Engineer: A lone methionine sits among the leucines of this site on ribonuclease VapC from Actinomycetota. The target sequence is: MELRDAGARRWLLLDKSALARSGRLDPALGSPCLCAITRLEMLYSARSADAYEQLETELDVFHELSIDAETIAIARTAQRELAAQAHHRVPIPDLLIAACAQQHQAALLHLDRHYDVLARVLAFTPLRLEPRSPAVGG

The 75-residue minibinder that serves as the first template, or best design so far, is: MFRKRLRILKEMRSSMSDEEYLEKQIKLMREFLDFYKEMKKNDPDKAEVYEEYINFLSVIISYLEIKLEEVREKQ

Folding the sequences together gives this model.
């Protein structure tokens, strides 16, 4: 009898909004990870070499999902489909992050309405962040 | 200040068990968190920026705590 190993937890891809607003993570949602796009977006905000190095070391704790030619192909197909639906411009970073989530069968934790649009043309599991808990400091 | 402490801890990685490294990472991240909570209190003009860092550090700590528990369960 072949049973799929359900003990392998799915990836939980965190976008920049999740990193900025989530606070504590629910382990039941999946194994946290980033893609390279989100790493670059976070590092873009650093205003000095020292700040960049510190943030880089902090981000290095997370596992990273690959961006490759398949990711780009998925993103291009999704963009074409959105254009056919007269949807304008979903930001390129969001498009690539969602394509990465589909490629790796990941859930995506976010607080950004663009992923609701992307979910119409991509097969990833969007998990929209609820308003943040008051225990942010704790 | 924190950058140097992060660098030193990373350089010492090979001299520690996974559990010890995770524990030290969590401790250091909690010190960062406490620092940014004080900065938010003392500099309301930048409160939103500090809040984002507080949330980010909370995500990191949460991840590290999950990993630490996994390491302890394998022992």

Analyst: All the structures and binding effects here are computed, and none is measured. The binder's helix 3 lays F56, V59, I60 and Y63 across a hydrophobic patch that includes the target's L19, M42 and F62. Helix 1 offers basic side chains to the target's D50, E53 and D60.

Engineer: What is the net effect of K37R+F56Y+Y63F on binding?

Analyst: A predicted loss. Tyrosine at binder position 56 loses the target's L55, E58 and L59 and the backbone hydrogen bond with L19, perhaps because its hydroxyl suits the pocket poorly. Binder F63 also gives up a hydrogen bond to the target's V61 backbone, while position 37 makes no steady contact either way.

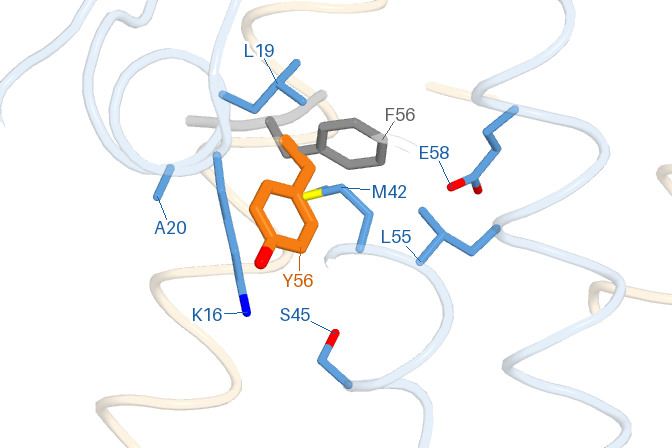
F56Y, with the old side chain gray and the new one orange, among target residues in blue, including L19, M42 and L55. Only one of the repeated predictions is pictured each time, with dashes for its possible hydrogen bonds; the description keeps to bonds found in a majority of the models.

Engineer: Does Q25E+E51L+I60Y compromise recognition of the target?

Analyst: Yes, predicted recognition suffers badly, and no reliable pose emerges. Binder Q25 and E51 only graze the target, whereas I60 rests on the target's E58 and F62. Tyrosine may be too bulky there, though its effect isn't isolated.

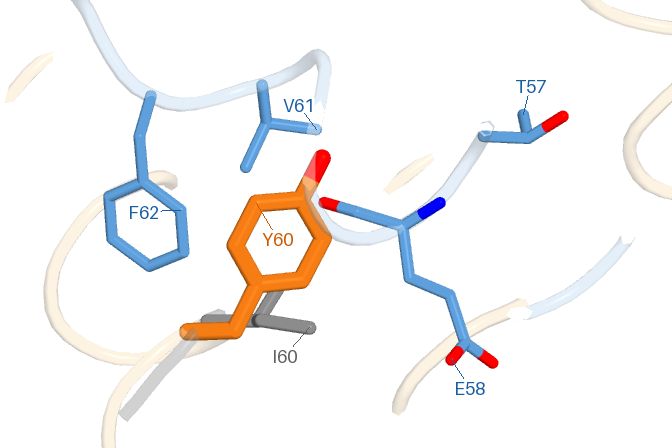
I60Y overlaid on the template's pose, beside target E58, V61 and F62.

Engineer: What would you anticipate from F56H+L64F?

Analyst: A steep decline in predicted binding, with the binder's placement uncertain. Histidine would bring a polar ring among the target's L19, M42 and L59, and phenylalanine might crowd the target's V61.

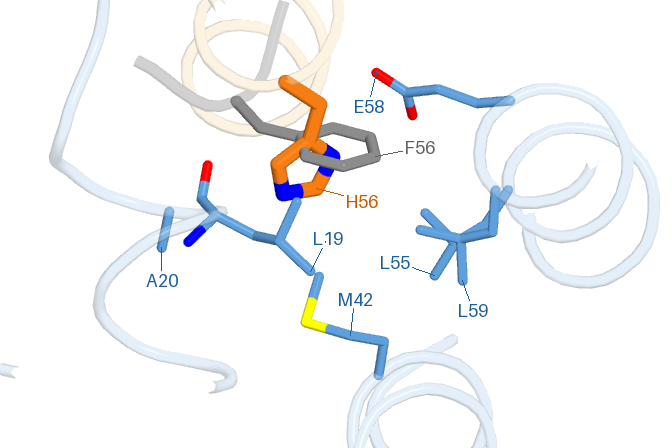
F56H with target L19, M42, L55 and L59.

Engineer: Is F32D+V59I better, worse or a tie?

Analyst: Far better in the predictions, so it becomes the template. Binder I59 keeps valine's contacts with the target's L19, G23, L25 and F62 and adds S22 and R24, suggesting a fuller fit against that loop. Binder D32, on helix 2, puts a like charge near the target's E58, which looks unhelpful, but the two contributions can't be separated.

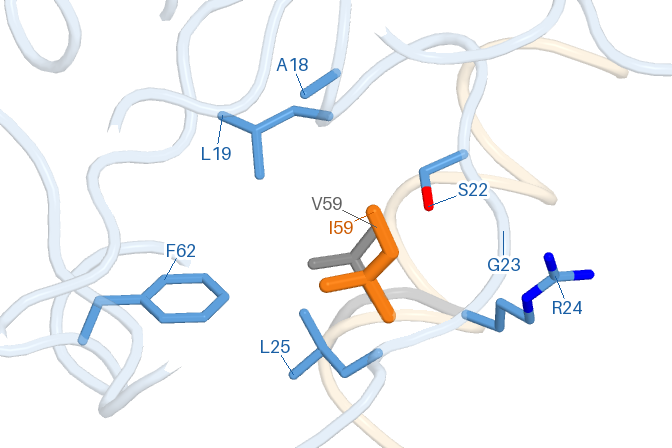
V59I with target L19, F62 and the loop from S22 to L25.

Engineer: Would you class E52R+S58T+Y63L as affinity-enhancing, affinity-reducing or neutral?

Analyst: Strongly affinity-reducing, as modelled, and the pose shifts. Leucine at binder position 63 keeps the target's P32 and F62 but loses L25 and V61, possibly loosening that end. Binder position 58 moves from the target's G23 to R24, while position 52 stays on A20.

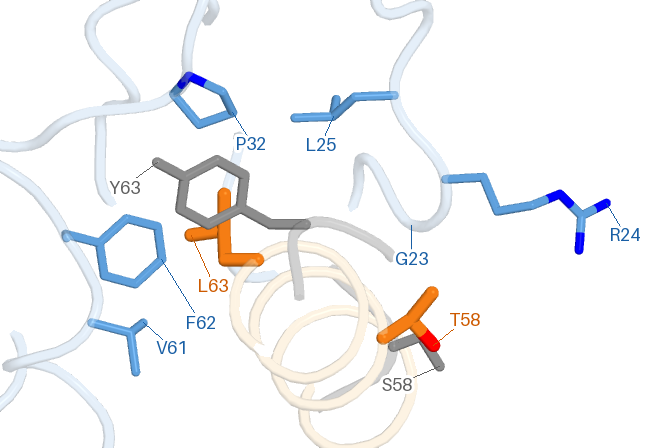
Y63L and S58T with target G23, R24, P32, V61 and F62.

Engineer: What does F2M+R3K do to binding overall?

Analyst: No net effect is predicted, so the template stays. Before and after, binder position 2 has no steady contact and position 3 only brushes the target's Q54.

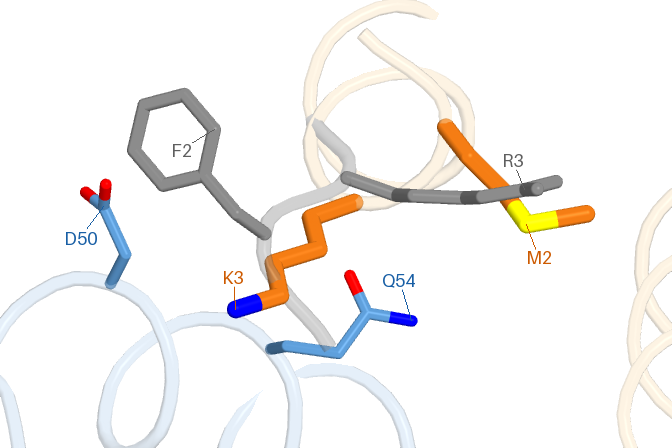
R3K and F2M with target D50 and Q54.

Engineer: Does V49E+S58E+S62G compromise recognition?

Analyst: No, predicted recognition improves, and this candidate is the new template. Binder E58 lies on the target's G23 as serine does, while binder E49 and G62 make little or no contact. Binder E65 gains a salt bridge to the target's R24, which may help, although no single mutation can be credited.

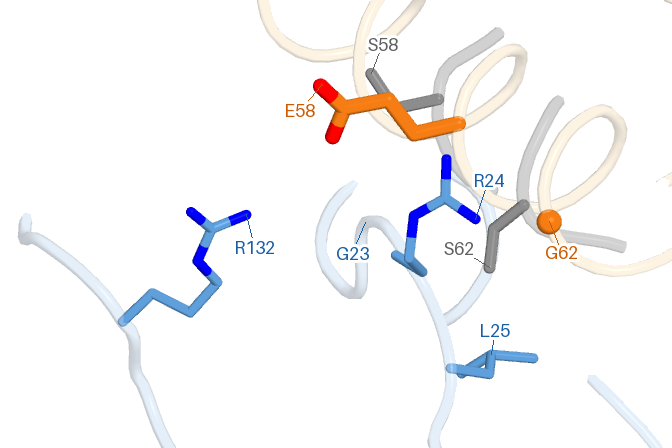
S58E and S62G with target G23, R24 and L25.

Engineer: What should I expect from E48D+N55D+E58A?

Analyst: A large predicted decline. Binder D55 gains a salt bridge to the target's R132 but loses asparagine's hydrogen bond to the A20 backbone. Binder A58 leaves the target's G23, D48 has no steady partner, and the bridge to the target's R24 goes. The hold around the loop probably suffers.

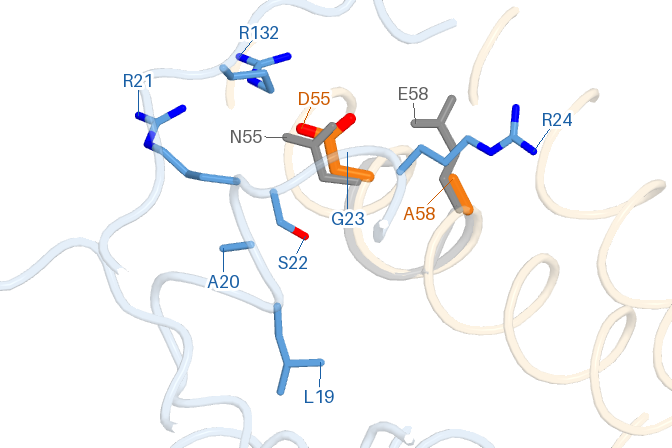
N55D and E58A with target A20, G23, R24 and R132.

Engineer: Better, worse or tie for R3A+I66Y?

Analyst: A computed tie, so neither mutation is kept. Binder position 3 remains marginal, and tyrosine at 66 meets the target's P27 just as isoleucine does, finding no new partner.

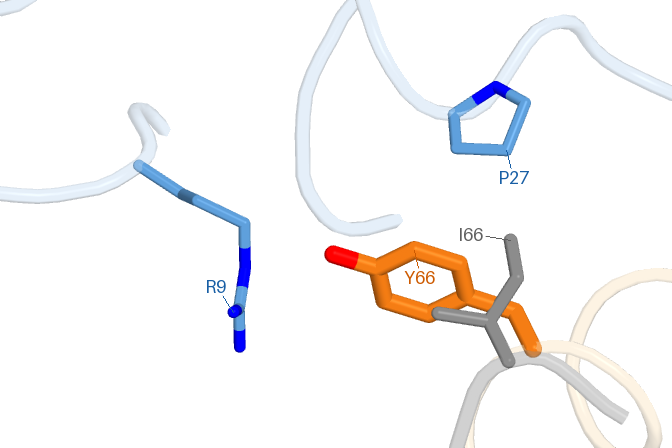
I66Y with target R9 and P27.

Engineer: How do you classify K4N+E52D+L57A for affinity?

Analyst: As sharply reducing predicted affinity. Binder N4 gains hydrogen bonds to the target's E53 backbone and T57, but the shorter D52 hardly reaches the target's A20, and binder K10 loses its salt bridge to the target's D60. Binder L57 has little target contact, so alanine there might instead weaken the binder's own packing.

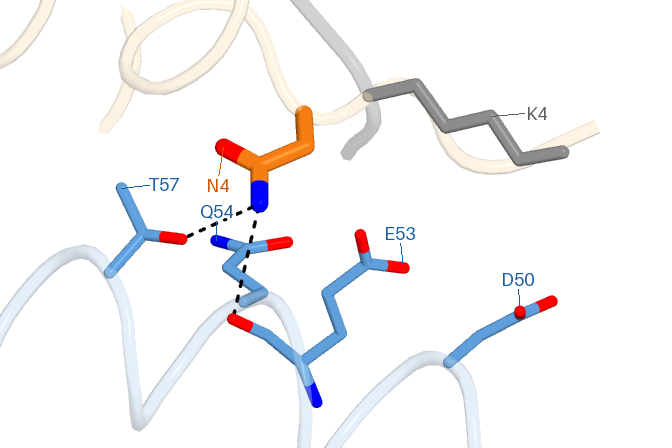
K4N with target E53, Q54 and T57.

Engineer: What is the net effect of I59L+E70W?

Analyst: Essentially none is predicted, and the template stands. Binder L59 trades the target's S22 and G23 for L14 while keeping L19, L25 and F62. Binder W70 reaches the target's L3 and A6, but binder N55 loses some packing, so gains and losses may cancel.

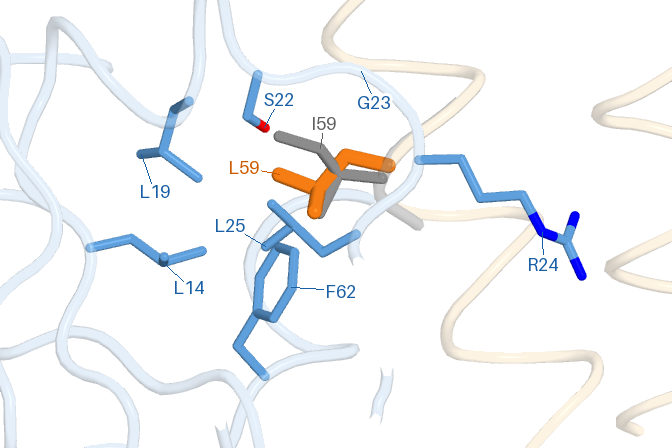
I59L with target L14, L19, L25 and F62.

Engineer: Is recognition compromised by F56N+E58Q+I59V?

Analyst: Yes, severely in the predictions, which give no trustworthy pose. Small, polar asparagine is unlikely to replace the binder's aromatic ring against the target's L19 and M42, and valine trims the side chain facing the loop. The part played by E58Q is unclear.

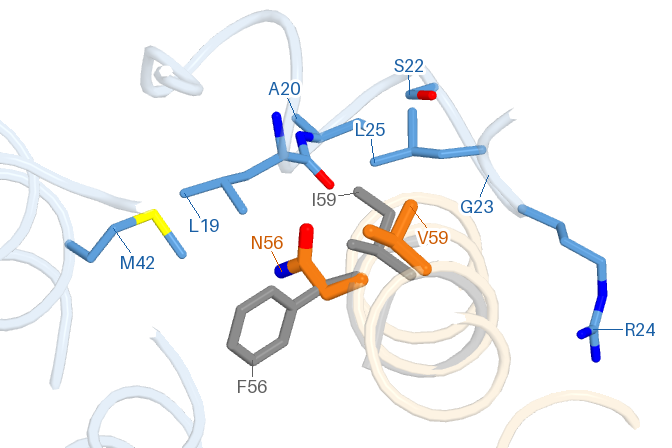
I59V and F56N overlaid on the template's pose, with target L19, G23, L25 and M42.

Engineer: What do you anticipate for N55D+I66F?

Analyst: A decline in modelled binding. Binder D55 again exchanges the hydrogen bond to the target's A20 backbone for a salt bridge with R132, and binder F66 adds the target's R9 to its P27 contact. The new contacts apparently fail to repay the loss.

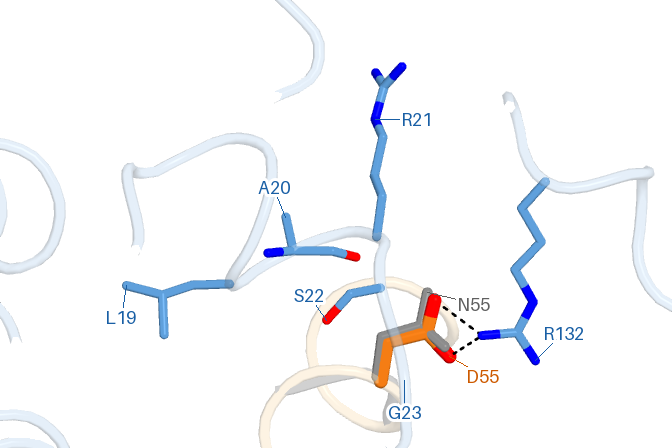
N55D with target A20, R21, G23 and R132.

Engineer: How would you tag E58P+I60T?

Analyst: Far worse, by prediction. Binder T60 keeps the target's F62 but loses its E58 and V61. Binder P58 shifts from the target's G23 to S22, and proline, lacking a backbone amide hydrogen, may also distort helix 3.

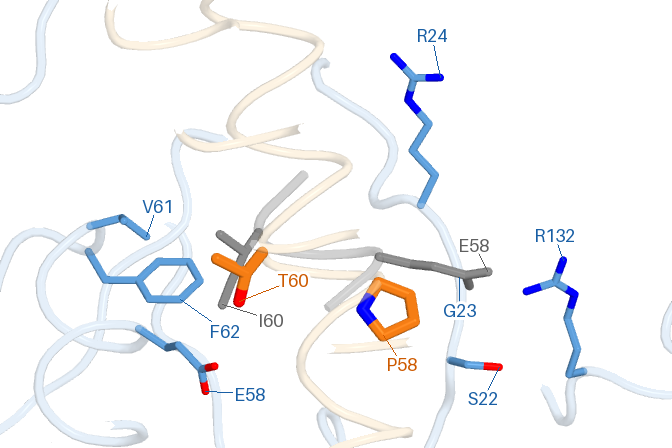
I60T and E58P with target S22, G23, E58, V61 and F62.

Engineer: Does D32Y+F56K+G62D enhance affinity, reduce it or leave it alone?

Analyst: It greatly reduces predicted affinity. Binder K56 and D62 form salt bridges with the target's E58 and R24, respectively, and Y32 removes a like-charge pairing. Yet lysine abandons the target's L19, M42 and L59, suggesting that charge pairs can't substitute for filling the pocket.

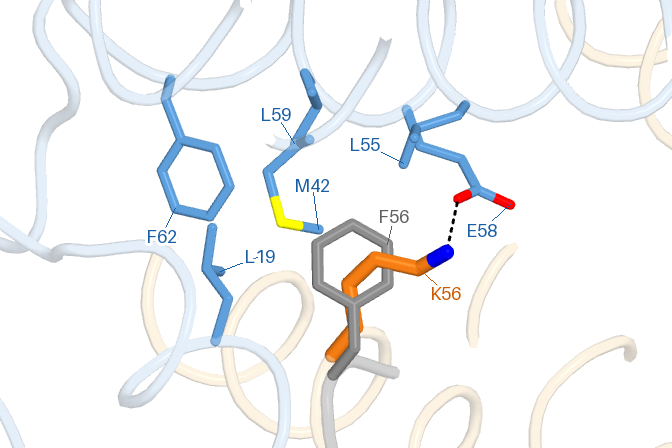
F56K with target L19, M42, L55, E58 and L59.

Engineer: Where does D32N+N55H+I66A leave binding on balance?

Analyst: At a large predicted loss. Binder H55 hydrogen-bonds to the target's L19 and S22 backbone instead of A20, without asparagine's packing, and A66 scarcely reaches the target's P27. Binder N32 gains a hydrogen bond to the target's E58 as binder Y53 loses one. The lost packing may be the cost.

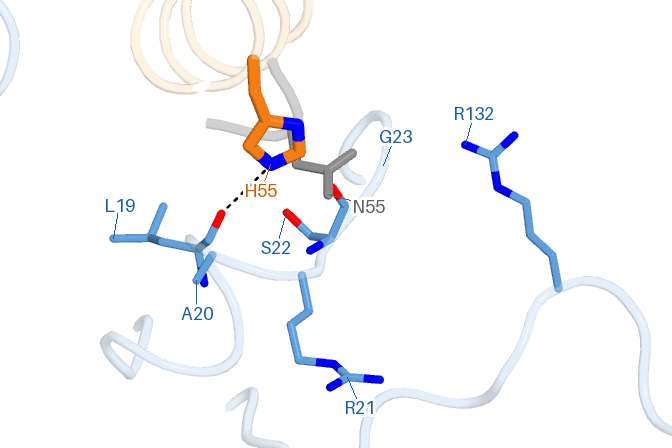
N55H with target L19, A20, R21 and S22.

Engineer: Does R3A+E51Q+Y63I compromise recognition?

Analyst: No, it improves in the predictions, making this the template. Binder I63 retains the target's P32, V61 and F62, binder A3 settles against the target's D50 and Q54, and binder Q51 stays peripheral. The target's Q54 also gains contacts with binder L6 and Y53, and its E58 with binder M29. Closer overall seating may explain the gain.

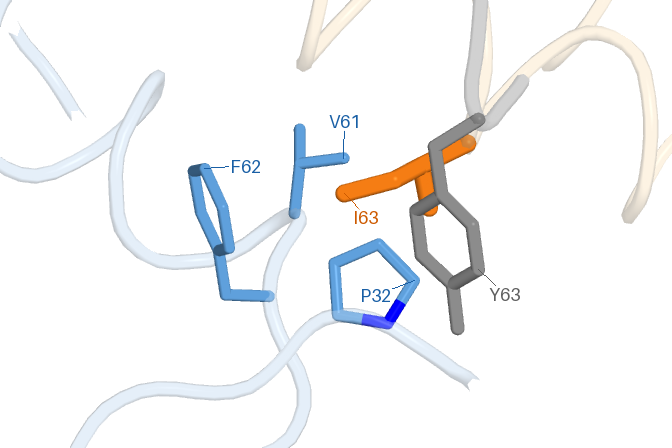
Y63I with target P32, V61 and F62.

Engineer: What outcome would you expect from Y53W+F56H+L64I?

Analyst: A steep computed decline. Binder H56 hydrogen-bonds to the target's E58 and L19 backbone but loses M42, L59 and F62. Binder W53 touches the target's L55 but forfeits tyrosine's hydrogen bonds to Q54 and E58. Either loss could matter, while binder position 64 still meets the target's V61.

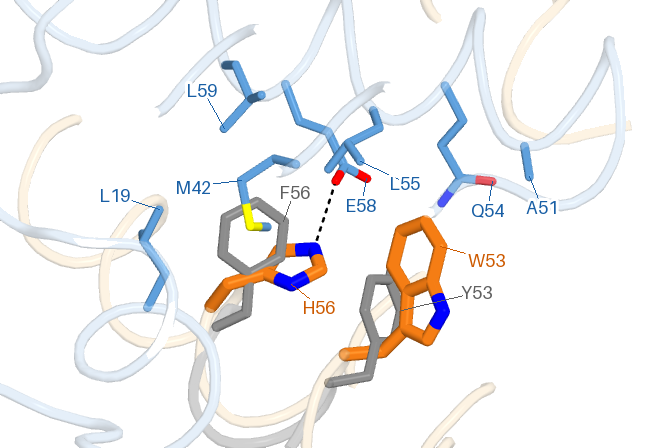
F56H and Y53W with target L19, M42, Q54, L55 and E58.

Engineer: Is N55D+F56I+K67I better, worse or tied?

Analyst: Far worse as predicted, with no dependable pose to explain it. The mutations remove the binder's pocket-filling ring and the side chains that hydrogen-bond to the target's A20 and V61 backbones, so all three may contribute.

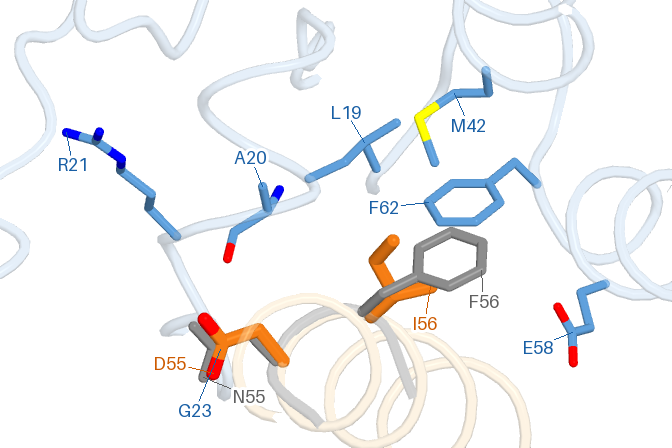
F56I and N55D overlaid on the template's pose, with target L19, A20, M42 and F62.

Engineer: Which design comes out best overall?

Analyst: The one carrying F32D+V59I, V49E+S58E+S62G and R3A+E51Q+Y63I. It is predicted to bind far better than the start, with a confidently modelled interface. Its sequence is: MFAKRLRILKEMRSSMSDEEYLEKQIKLMREDLDFYKEMKKNDPDKAEEYQEYINFLEIIIGILEIKLEEVREKQ

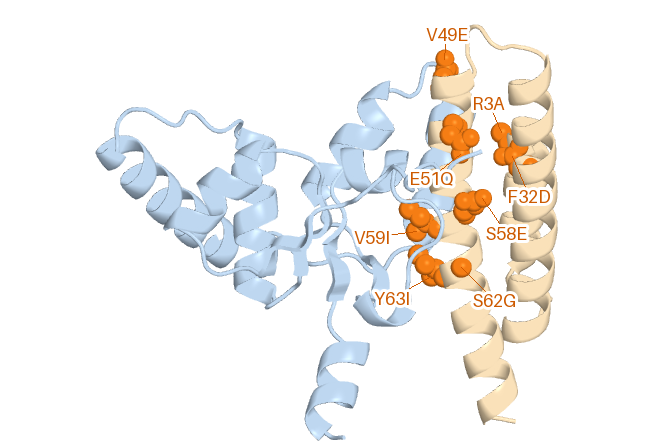
The final complex, with the target pale blue, the binder pale orange and side chains that differ from the start as orange spheres.

Engineer: So what does this target want from a binder?

Analyst: The predictions favor a hydrophobic face on helix 3, centred on F56 against the target's M42 and surrounding leucines. Beside it they favor isoleucine at binder positions 59, 60 and 63, with leucine apparently tolerated at 59 and tyrosine workable at 63. At the polar rim, they favor binder N55 for the target's A20 backbone and binder Y53 for the target's Q54 and E58. Binder positions 2, 3 and 66 seem more permissive.

Because the mutations come in groups, these preferences are inferences. Still, every candidate that replaces binder N55, F56 or I60 fares worse. The predictions argue against proline within helix 3, and against trading pocket packing or a backbone hydrogen bond for a new salt bridge.